The target was a VCBS repeat-containing protein.

Target sequence: MKIITSALVLILTGFTTLAAQSPERSVIAELPHGKLVLERSIIPDGLAFNDRITLEQGNEAVEIFESEGRAIQQVIAEDLDGDGTSELLVQMDLGGSGGFREFELLQFKEGVYLPVWLDTGYVAGEASIADRDGSGQKRVYIQYADTEAEPQTEETAVFEFTGGTLQRVQGL

Starting nanobody sequence: QLQLVESGGGLVQAGGSMRLSCAASGSIEDYFMGWHRQAPGKQRELVAAIIGEKTKYDDSVKGRFTISRDNTKNTVYLQMNSLKVEDTAVYYCARIDIGPNKGRYWGQGTQVTVSS

Backbone model:
Amino acid sequence: MKIITSALVLILTGFTTLAAQSPERSVIAELPHGKLVLERSIIPDGLAFNDRITLEQGNEAVEIFESEGRAIQQVIAEDLDGDGTSELLVQMDLGGSGGFREFELLQFKEGVYLPVWLDTGYVAGEASIADRDGSGQKRVYIQYADTEAEPQTEETAVFEFTGGTLQRVQGL
Amino acid sequence: QLQLVESGGGLVQAGGSMRLSCAASGSIEDYFMGWHRQAPGKQRELVAAIIGEKTKYDDSVKGRFTISRDNTKNTVYLQMNSLKVEDTAVYYCARIDIGPNKGRYWGQGTQVTVSS
Repeated sequence: MKIITSALVLILTGFTTLAAQSPERSVIAELPHGKLVLERSIIPDGLAFNDRITLEQGNEAVEIFESEGRAIQQVIAEDLDGDGTSELLVQMDLGGSGGFREFELLQFKEGVYLPVWLDTGYVAGEASIADRDGSGQKRVYIQYADTEAEPQTEETAVFEFTGGTLQRVQGL
Repeated sequence: QLQLVESGGGLVQAGGSMRLSCAASGSIEDYFMGWHRQAPGKQRELVAAIIGEKTKYDDSVKGRFTISRDNTKNTVYLQMNSLKVEDTAVYYCARIDIGPNKGRYWGQGTQVTVSS
């Protein structure tokens, strides 16, 4: 009976493998309190990408982010508020030919990552985090294309972490 | 909780026109509103977005599709002209709350089928 069931399991396992791809796994950062792992799968249920970020702590794993059909392009871990724990900036592509990018910030509080900010609609948006003015404060820079300008121009949106979230820096 | 309900989909001949509507159960004013589409076996893609008074379009629909909103009716529209077979997809309305009150909301989708 188990041998016949094993033959059916091989068929079902083969069918399951053909119908749903195993997630691709990569370590994206090693933090003092765990490893950040990106797992990517393609699900035929109406979401082309189901990217997930998991925080692995020894034998425990906690899912902290699900992309819900957005393709994660990078995750930048930096300590923006000086509390010794990195915030996570997630850069995502919205699909299609328009090059639209979306960004979310996660903050570690009381043992969990929580979303605290979102912005969207950046054409060819590319994020970085740096202390460019030497103040000791790291800021978020989103470089993007202004496709409504003629000729098309490259622009930068600058954000600083204050009040538990990101706020746009005026005049930069 | 916010609900988004798409309507207006159906079967249309190539070269034809169709208008989709997205009725929201709450305000859409000052929110990022978008239309996405997903064809079978393909990635869901942003088709058109309206943010304040600005509109943005995927290259494949520029000049053919127009996104608009009526804030007094909490309704977003997608006017689709010169439809092609490759426009066949399920079309989803979305509201994206930016800033610290972040959130993403999807409608259930409406099927658009463009025949030969």

All structures and outcomes described here were predicted by computation, and none has been tested by experiment.

## Step 1: Positions 100 and 102

The binder's CDR3 loop received aspartate in place of Pro100 and glutamate in place of Lys102. The proline had touched target Thr165, and the lysine target Pro115, Val116 and Leu118. What the pair produced was far weaker predicted binding, and the starting design remained the baseline. No reliable complex emerged. Two new negative charges may have suited this largely nonpolar patch poorly.

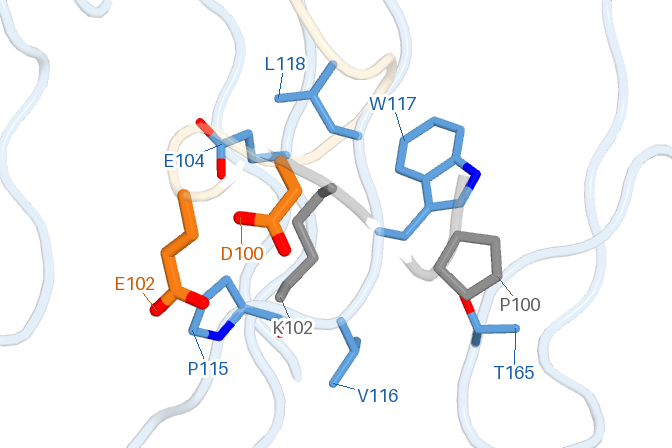
Binder Asp100 and Glu102 overlaid on the earlier pose near target Pro115 to Leu118 and Thr165, with old side chains gray, new ones orange and target residues blue. Dashes in these pictures mark polar contacts in a single prediction; the text goes by what most predictions agree on, which may be fewer bonds.

## Step 2: Positions 56 and 98

The binder took isoleucine in place of Lys56, which lay against target Phe100, and leucine in place of Ile98, which met target Leu118 and Asp119. Modelled with the target, the variant was seemingly a far weaker binder and was dropped. Its placement was too uncertain to reveal contacts, and neither substitution could be blamed alone.

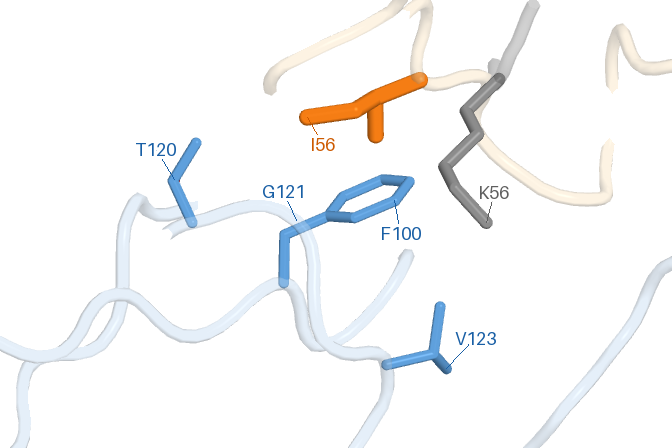
Isoleucine in place of binder Lys56, near target Phe100, Thr120 and Gly121.

## Step 3: Position 56

Leucine in place of Lys56 changed only the CDR2 residue resting on target Phe100. Predicted affinity stayed near baseline, and lysine was retained. Leucine met the same ring, suggesting that the lysine's hydrocarbon stem mattered more than its charge.

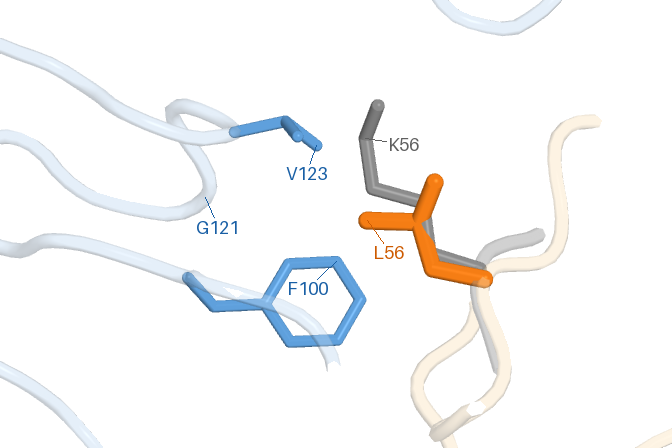
Leucine in place of binder Lys56, near target Phe100, Gly121 and Val123.

## Step 4: Position 96

Valine in place of Ile96 shortened a CDR3 side chain that touched target Leu118 and Thr120. Under this substitution, predicted binding was better, and the variant became the baseline. Valine kept the Thr120 contact, while binder Gly41 gained a backbone hydrogen bond with target Leu47. The smaller residue may have let the binder settle differently against the target strand.

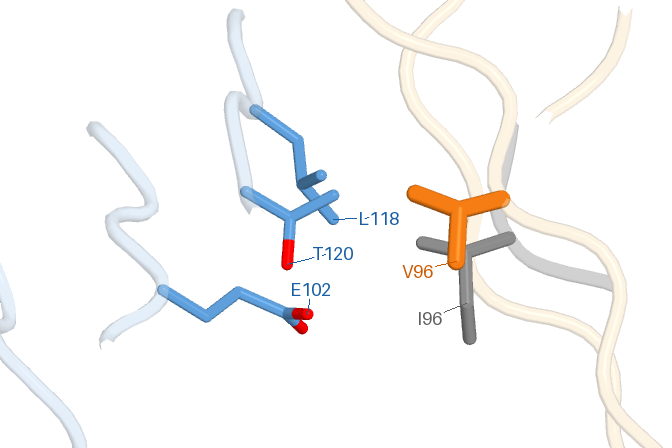
Valine in place of binder Ile96, near target Glu102, Leu118 and Thr120.

## Step 5: Position 104

Glutamine in place of Arg104 neutralized a CDR3 residue that formed a salt bridge with target Glu102 and lay against the like-charged target Arg70. The result was far weaker predicted binding, so arginine stayed. The variant could not be placed with confidence. The salt bridge was probably worth more than any relief from repulsion.

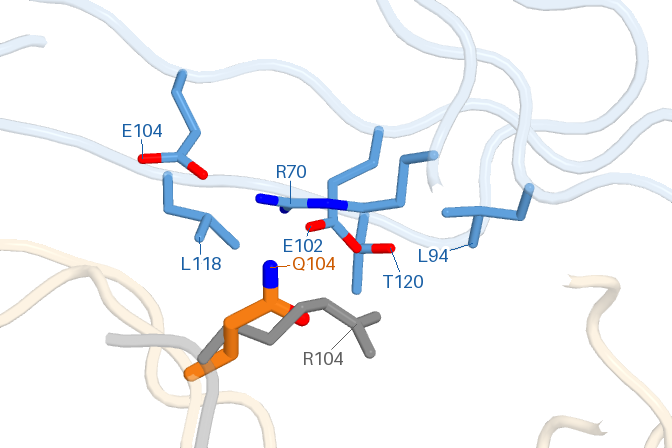
Glutamine in place of binder Arg104, overlaid on the earlier pose near target Arg70, Glu102 and Glu104.

## Step 6: Positions 98 and 102

The binder received glutamine in place of Ile98, which touched target Asp119, and leucine in place of Lys102, which covered target Pro115 to Leu118. In the modelled complex this was seemingly a stronger binder, and both substitutions were carried forward. Glutamine hydrogen-bonded to Asp119 and the Leu118 backbone, while leucine kept the lysine's contacts. Elsewhere, binder Phe32 reached target Gly121, and binder Gly41 lost its backbone bonds. Either a polar partner for Asp119 or a more hydrophobic cover for the strand could have helped.

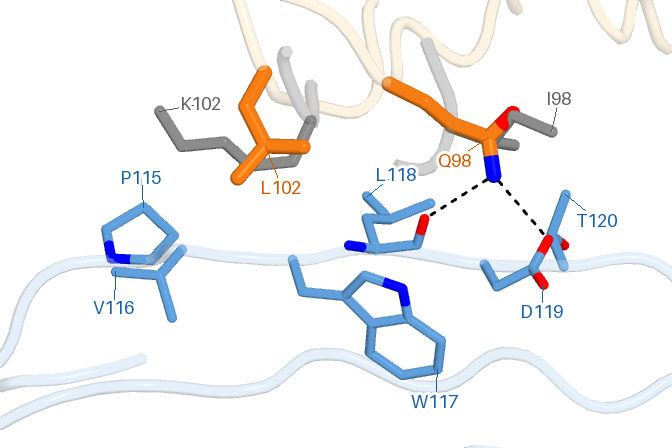
Glutamine in place of binder Ile98 and leucine in place of Lys102, along target Pro115 to Thr120.

## Step 7: Position 56

Glycine in place of Lys56 removed a binder side chain that rested on target Phe100 and now hydrogen-bonded to the backbone of target Gly121. Relative to the baseline, it lowered predicted affinity and was discarded. Glycine scarcely reached the ring. Lost packing was a likely cause, and new CDR3 contacts apparently did not compensate.

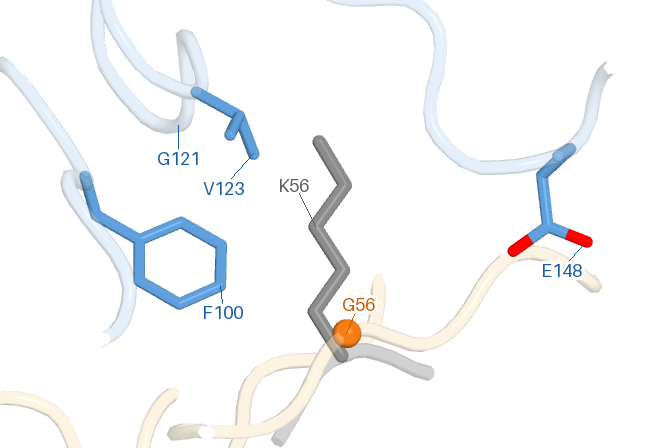
Glycine in place of binder Lys56, near target Phe100 and Gly121.

## Step 8: Positions 57 and 104

The binder took valine in place of Tyr57, which only grazed target Phe100, and tyrosine in place of Arg104, the salt-bridge partner of target Glu102. With these substitutions, predicted binding was worse, and neither was kept. Valine remained peripheral, while the new tyrosine touched and hydrogen-bonded to Glu102. A neutral hydrogen bond may have been a poor replacement for the charge pair, although this step did not separate the two changes.

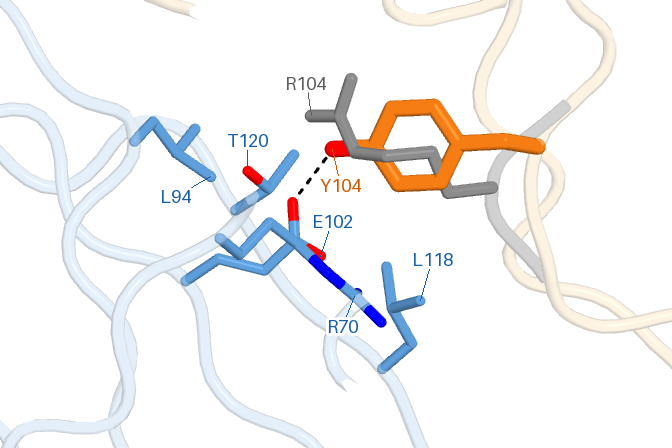
Tyrosine in place of binder Arg104, near target Arg70 and Glu102.

## Step 9: Positions 96 and 98

CDR3 received tryptophan in place of Val96 and tyrosine in place of Gln98. In this baseline the valine touched target Leu118 and Thr120, and the glutamine bonded to target Asp119 and the Leu118 backbone. What followed was far weaker predicted binding, and the baseline stood. No dependable arrangement was found. Two bulky rings may have crowded the strand, and the glutamine's bonds were also forfeited.

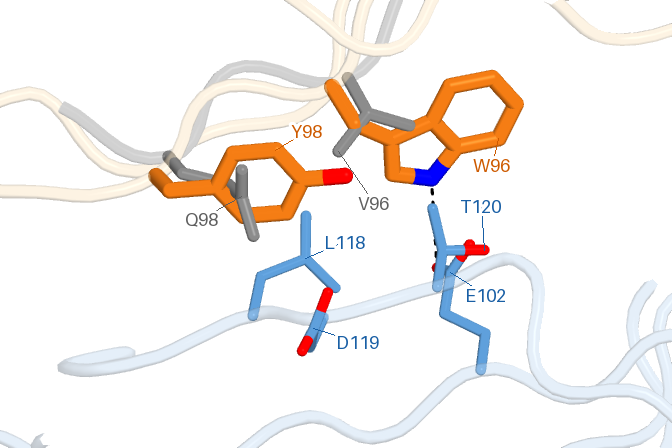
Binder Trp96 and Tyr98 overlaid on the earlier pose near target Leu118, Asp119 and Thr120.

## Step 10: Position 58

Leucine in place of Asp58 removed a CDR2 carboxylate that hydrogen-bonded to the target loop at Ser97 and Gly98. The modelled variant was seemingly no different as a binder, and aspartate was retained. Leucine only brushed the loop, but the binder shifted and its framework Gln43 and Glu45 bonded to target Gly96 and Ser97, respectively, perhaps offsetting the loss.

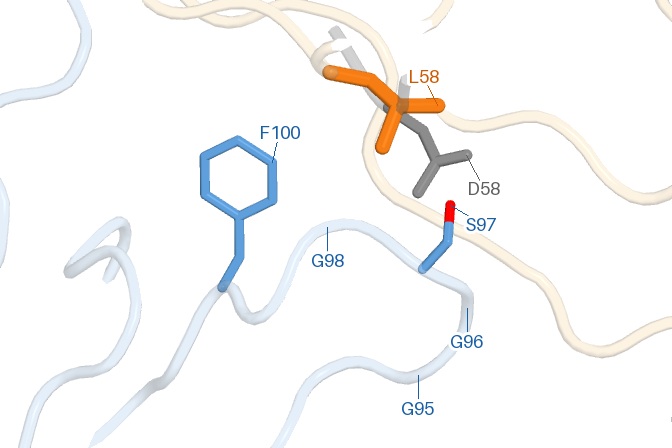
Leucine in place of binder Asp58, near target Gly95 to Gly98 and Phe100.

## Step 11: Position 102

Arginine in place of Leu102 restored a positive charge to the binder residue covering target Pro115 to Leu118. It left predicted affinity about at baseline and was not adopted. Arginine touched the same stretch, so its long stem probably served much as leucine had.

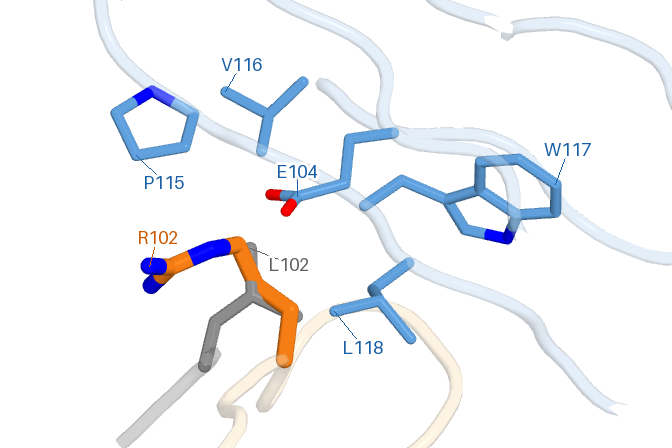
Arginine in place of binder Leu102, near target Glu104 and Pro115 to Leu118.

## Step 12: Position 56

Arginine in place of Lys56 enlarged the binder residue contacting target Phe100 and Gly121. Under this substitution, predicted binding was worse, and lysine stayed. Arginine still met Phe100 and formed a salt bridge with target Glu148, but lacked the bond to Gly121. The contacts did not clearly explain the decline, and a new salt bridge was evidently no guarantee of gain.

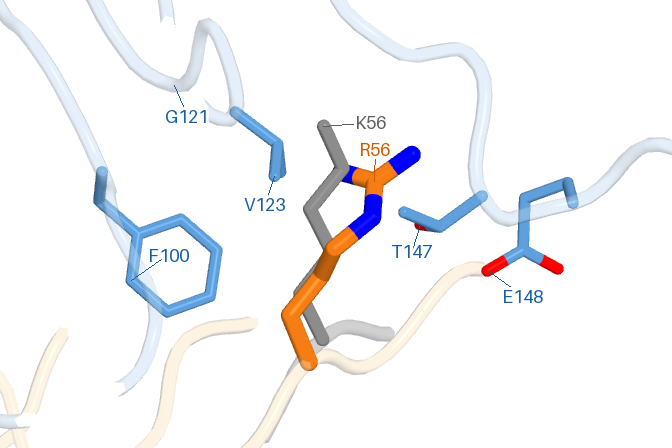
Arginine in place of binder Lys56, near target Phe100, Gly121 and Glu148.

## Step 13: Position 102

Proline in place of Leu102 again altered the binder residue lying along target Pro115 to Leu118. What it produced was tighter predicted binding, and the variant became the baseline. Proline kept those contacts. Binder Gly99 gained a backbone hydrogen bond with target Leu118 as binder Gln98 lost its own and settled against target Thr120, and binder Pro100 met target Thr165. Similar contacts had appeared in variants that did not improve, so proline's stiffening of the loop was perhaps the real benefit.

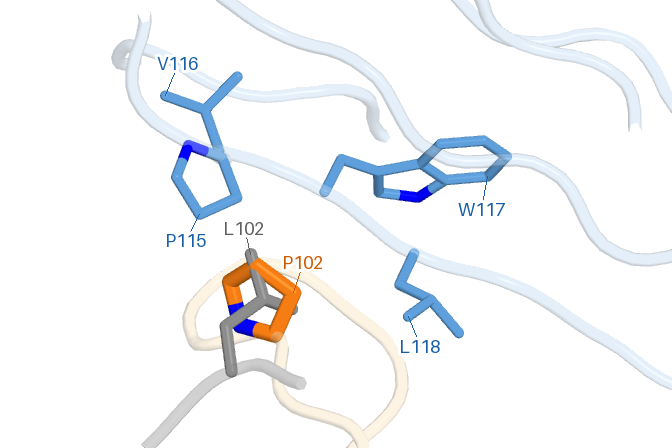
Proline in place of binder Leu102, along target Pro115 to Leu118.

## Step 14: Position 100

Leucine in place of Pro100 changed the CDR3 residue touching target Thr165. Modelled in the complex, the variant was seemingly a weaker binder and was set aside. Leucine still reached Thr165, but binder Gln98 lost contact with target Thr120. This proline, too, may have mattered for loop shape.

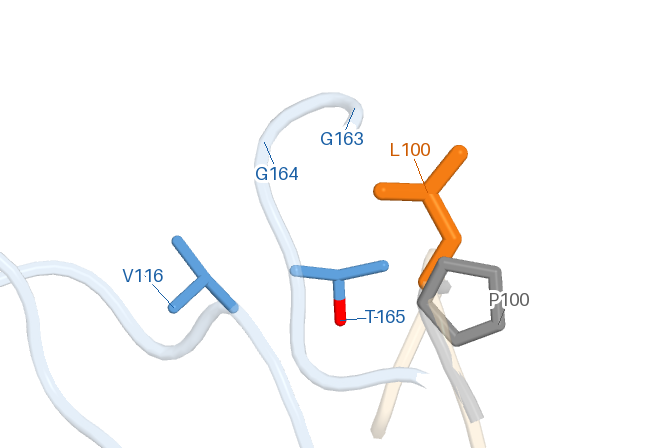
Leucine in place of binder Pro100, near target Val116 and Thr165.

## Step 15: Position 57

Valine in place of Tyr57, a CDR2 residue at the fringe of target Phe100, was now tried alone. It held predicted affinity near baseline, and tyrosine was kept. Valine made no consistent target contact. This tolerance pointed to the loss of binder Arg104 as the likelier cause of the decline in step 8.

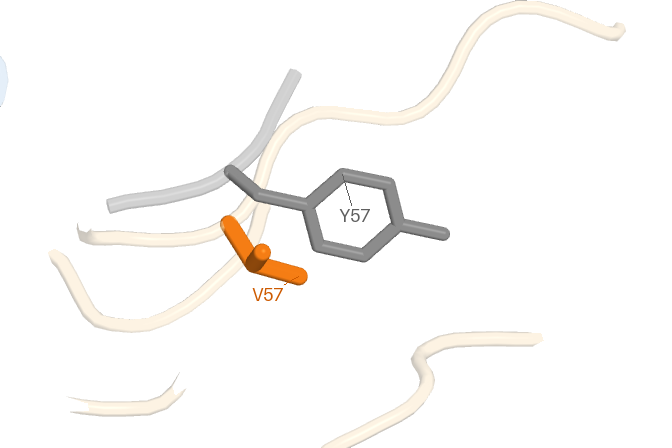
Valine in place of binder Tyr57, with no target residue near enough to draw.

## Step 16: Position 56

Phenylalanine in place of Lys56 put a ring where the binder touched target Phe100. Under this substitution, predicted binding was essentially unaffected, and the baseline was unchanged. The two rings packed together, again suggesting that nonpolar contact sufficed here.

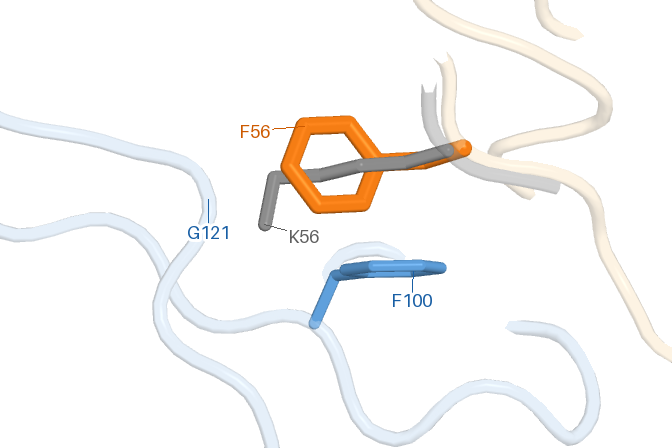
Phenylalanine in place of binder Lys56, near target Phe100 and Gly121.

## Step 17: Position 32

Tyrosine in place of Phe32 added a hydroxyl to the CDR1 ring lying on target Thr120 and Gly121. The outcome was essentially unaltered predicted binding, and phenylalanine stayed. Tyrosine touched only Thr120, and its hydroxyl apparently found no target partner.

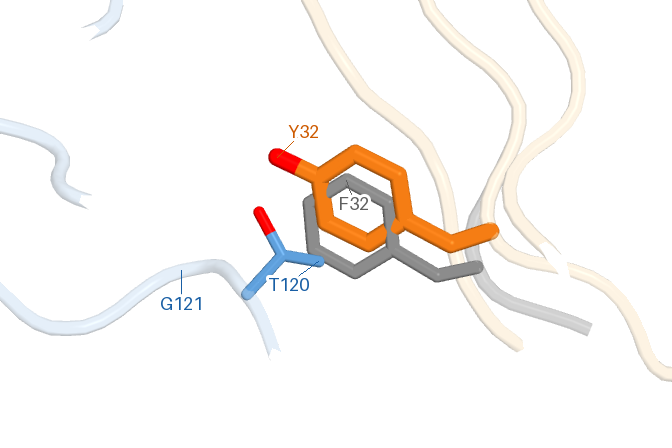
Tyrosine in place of binder Phe32, near target Thr120 and Gly121.

## The resulting design

The best design was that of step 13, with valine in place of Ile96, glutamine in place of Ile98 and proline in place of Lys102. Its predicted binding was far better than that of the start, and its interface was modelled with confidence.

Final sequence: QLQLVESGGGLVQAGGSMRLSCAASGSIEDYFMGWHRQAPGKQRELVAAIIGEKTKYDDSVKGRFTISRDNTKNTVYLQMNSLKVEDTAVYYCARVDQGPNPGRYWGQGTQVTVSS

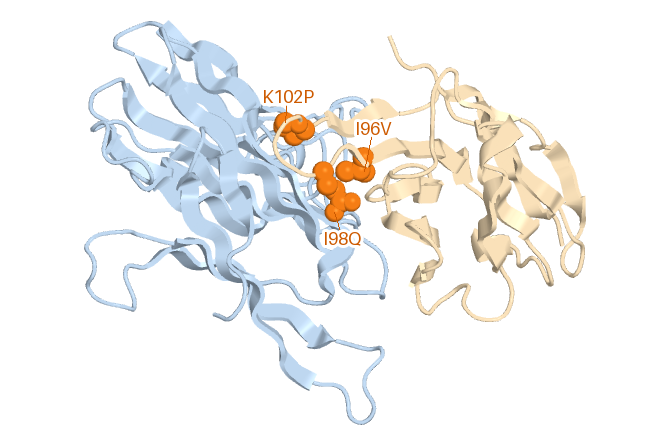
The whole final complex, with the target pale blue, the binder pale orange and side chains that differ from the start as orange spheres.

The predictions favored a CDR3 fitted closely to the target strand from Pro115 to Thr120. In the binder, this meant a small branched residue at 96, prolines at 100 and 102, and a backbone hydrogen bond from Gly99. Glutamine at 98 supplied a partner for target Asp119, although its contribution was never isolated. Arginine was preferred at binder position 104, where it paired with target Glu102.

Outside CDR3, binder position 56 called for a side chain able to lie on target Phe100, with lysine, leucine and phenylalanine performing alike. Binder Glu45, Leu46, Asp58 and Asp59 held the target loop from Leu94 to Gly98, though the substitution tried at 58 was tolerated, as were those at 32 and 57.

The predictions disfavored glycine or arginine at binder position 56, leucine at 100 and loss of the positive charge at 104. They also weighed heavily against three combinations: acidic residues at 100 and 102, large aromatic residues at 96 and 98, and isoleucine at 56 with leucine at 98.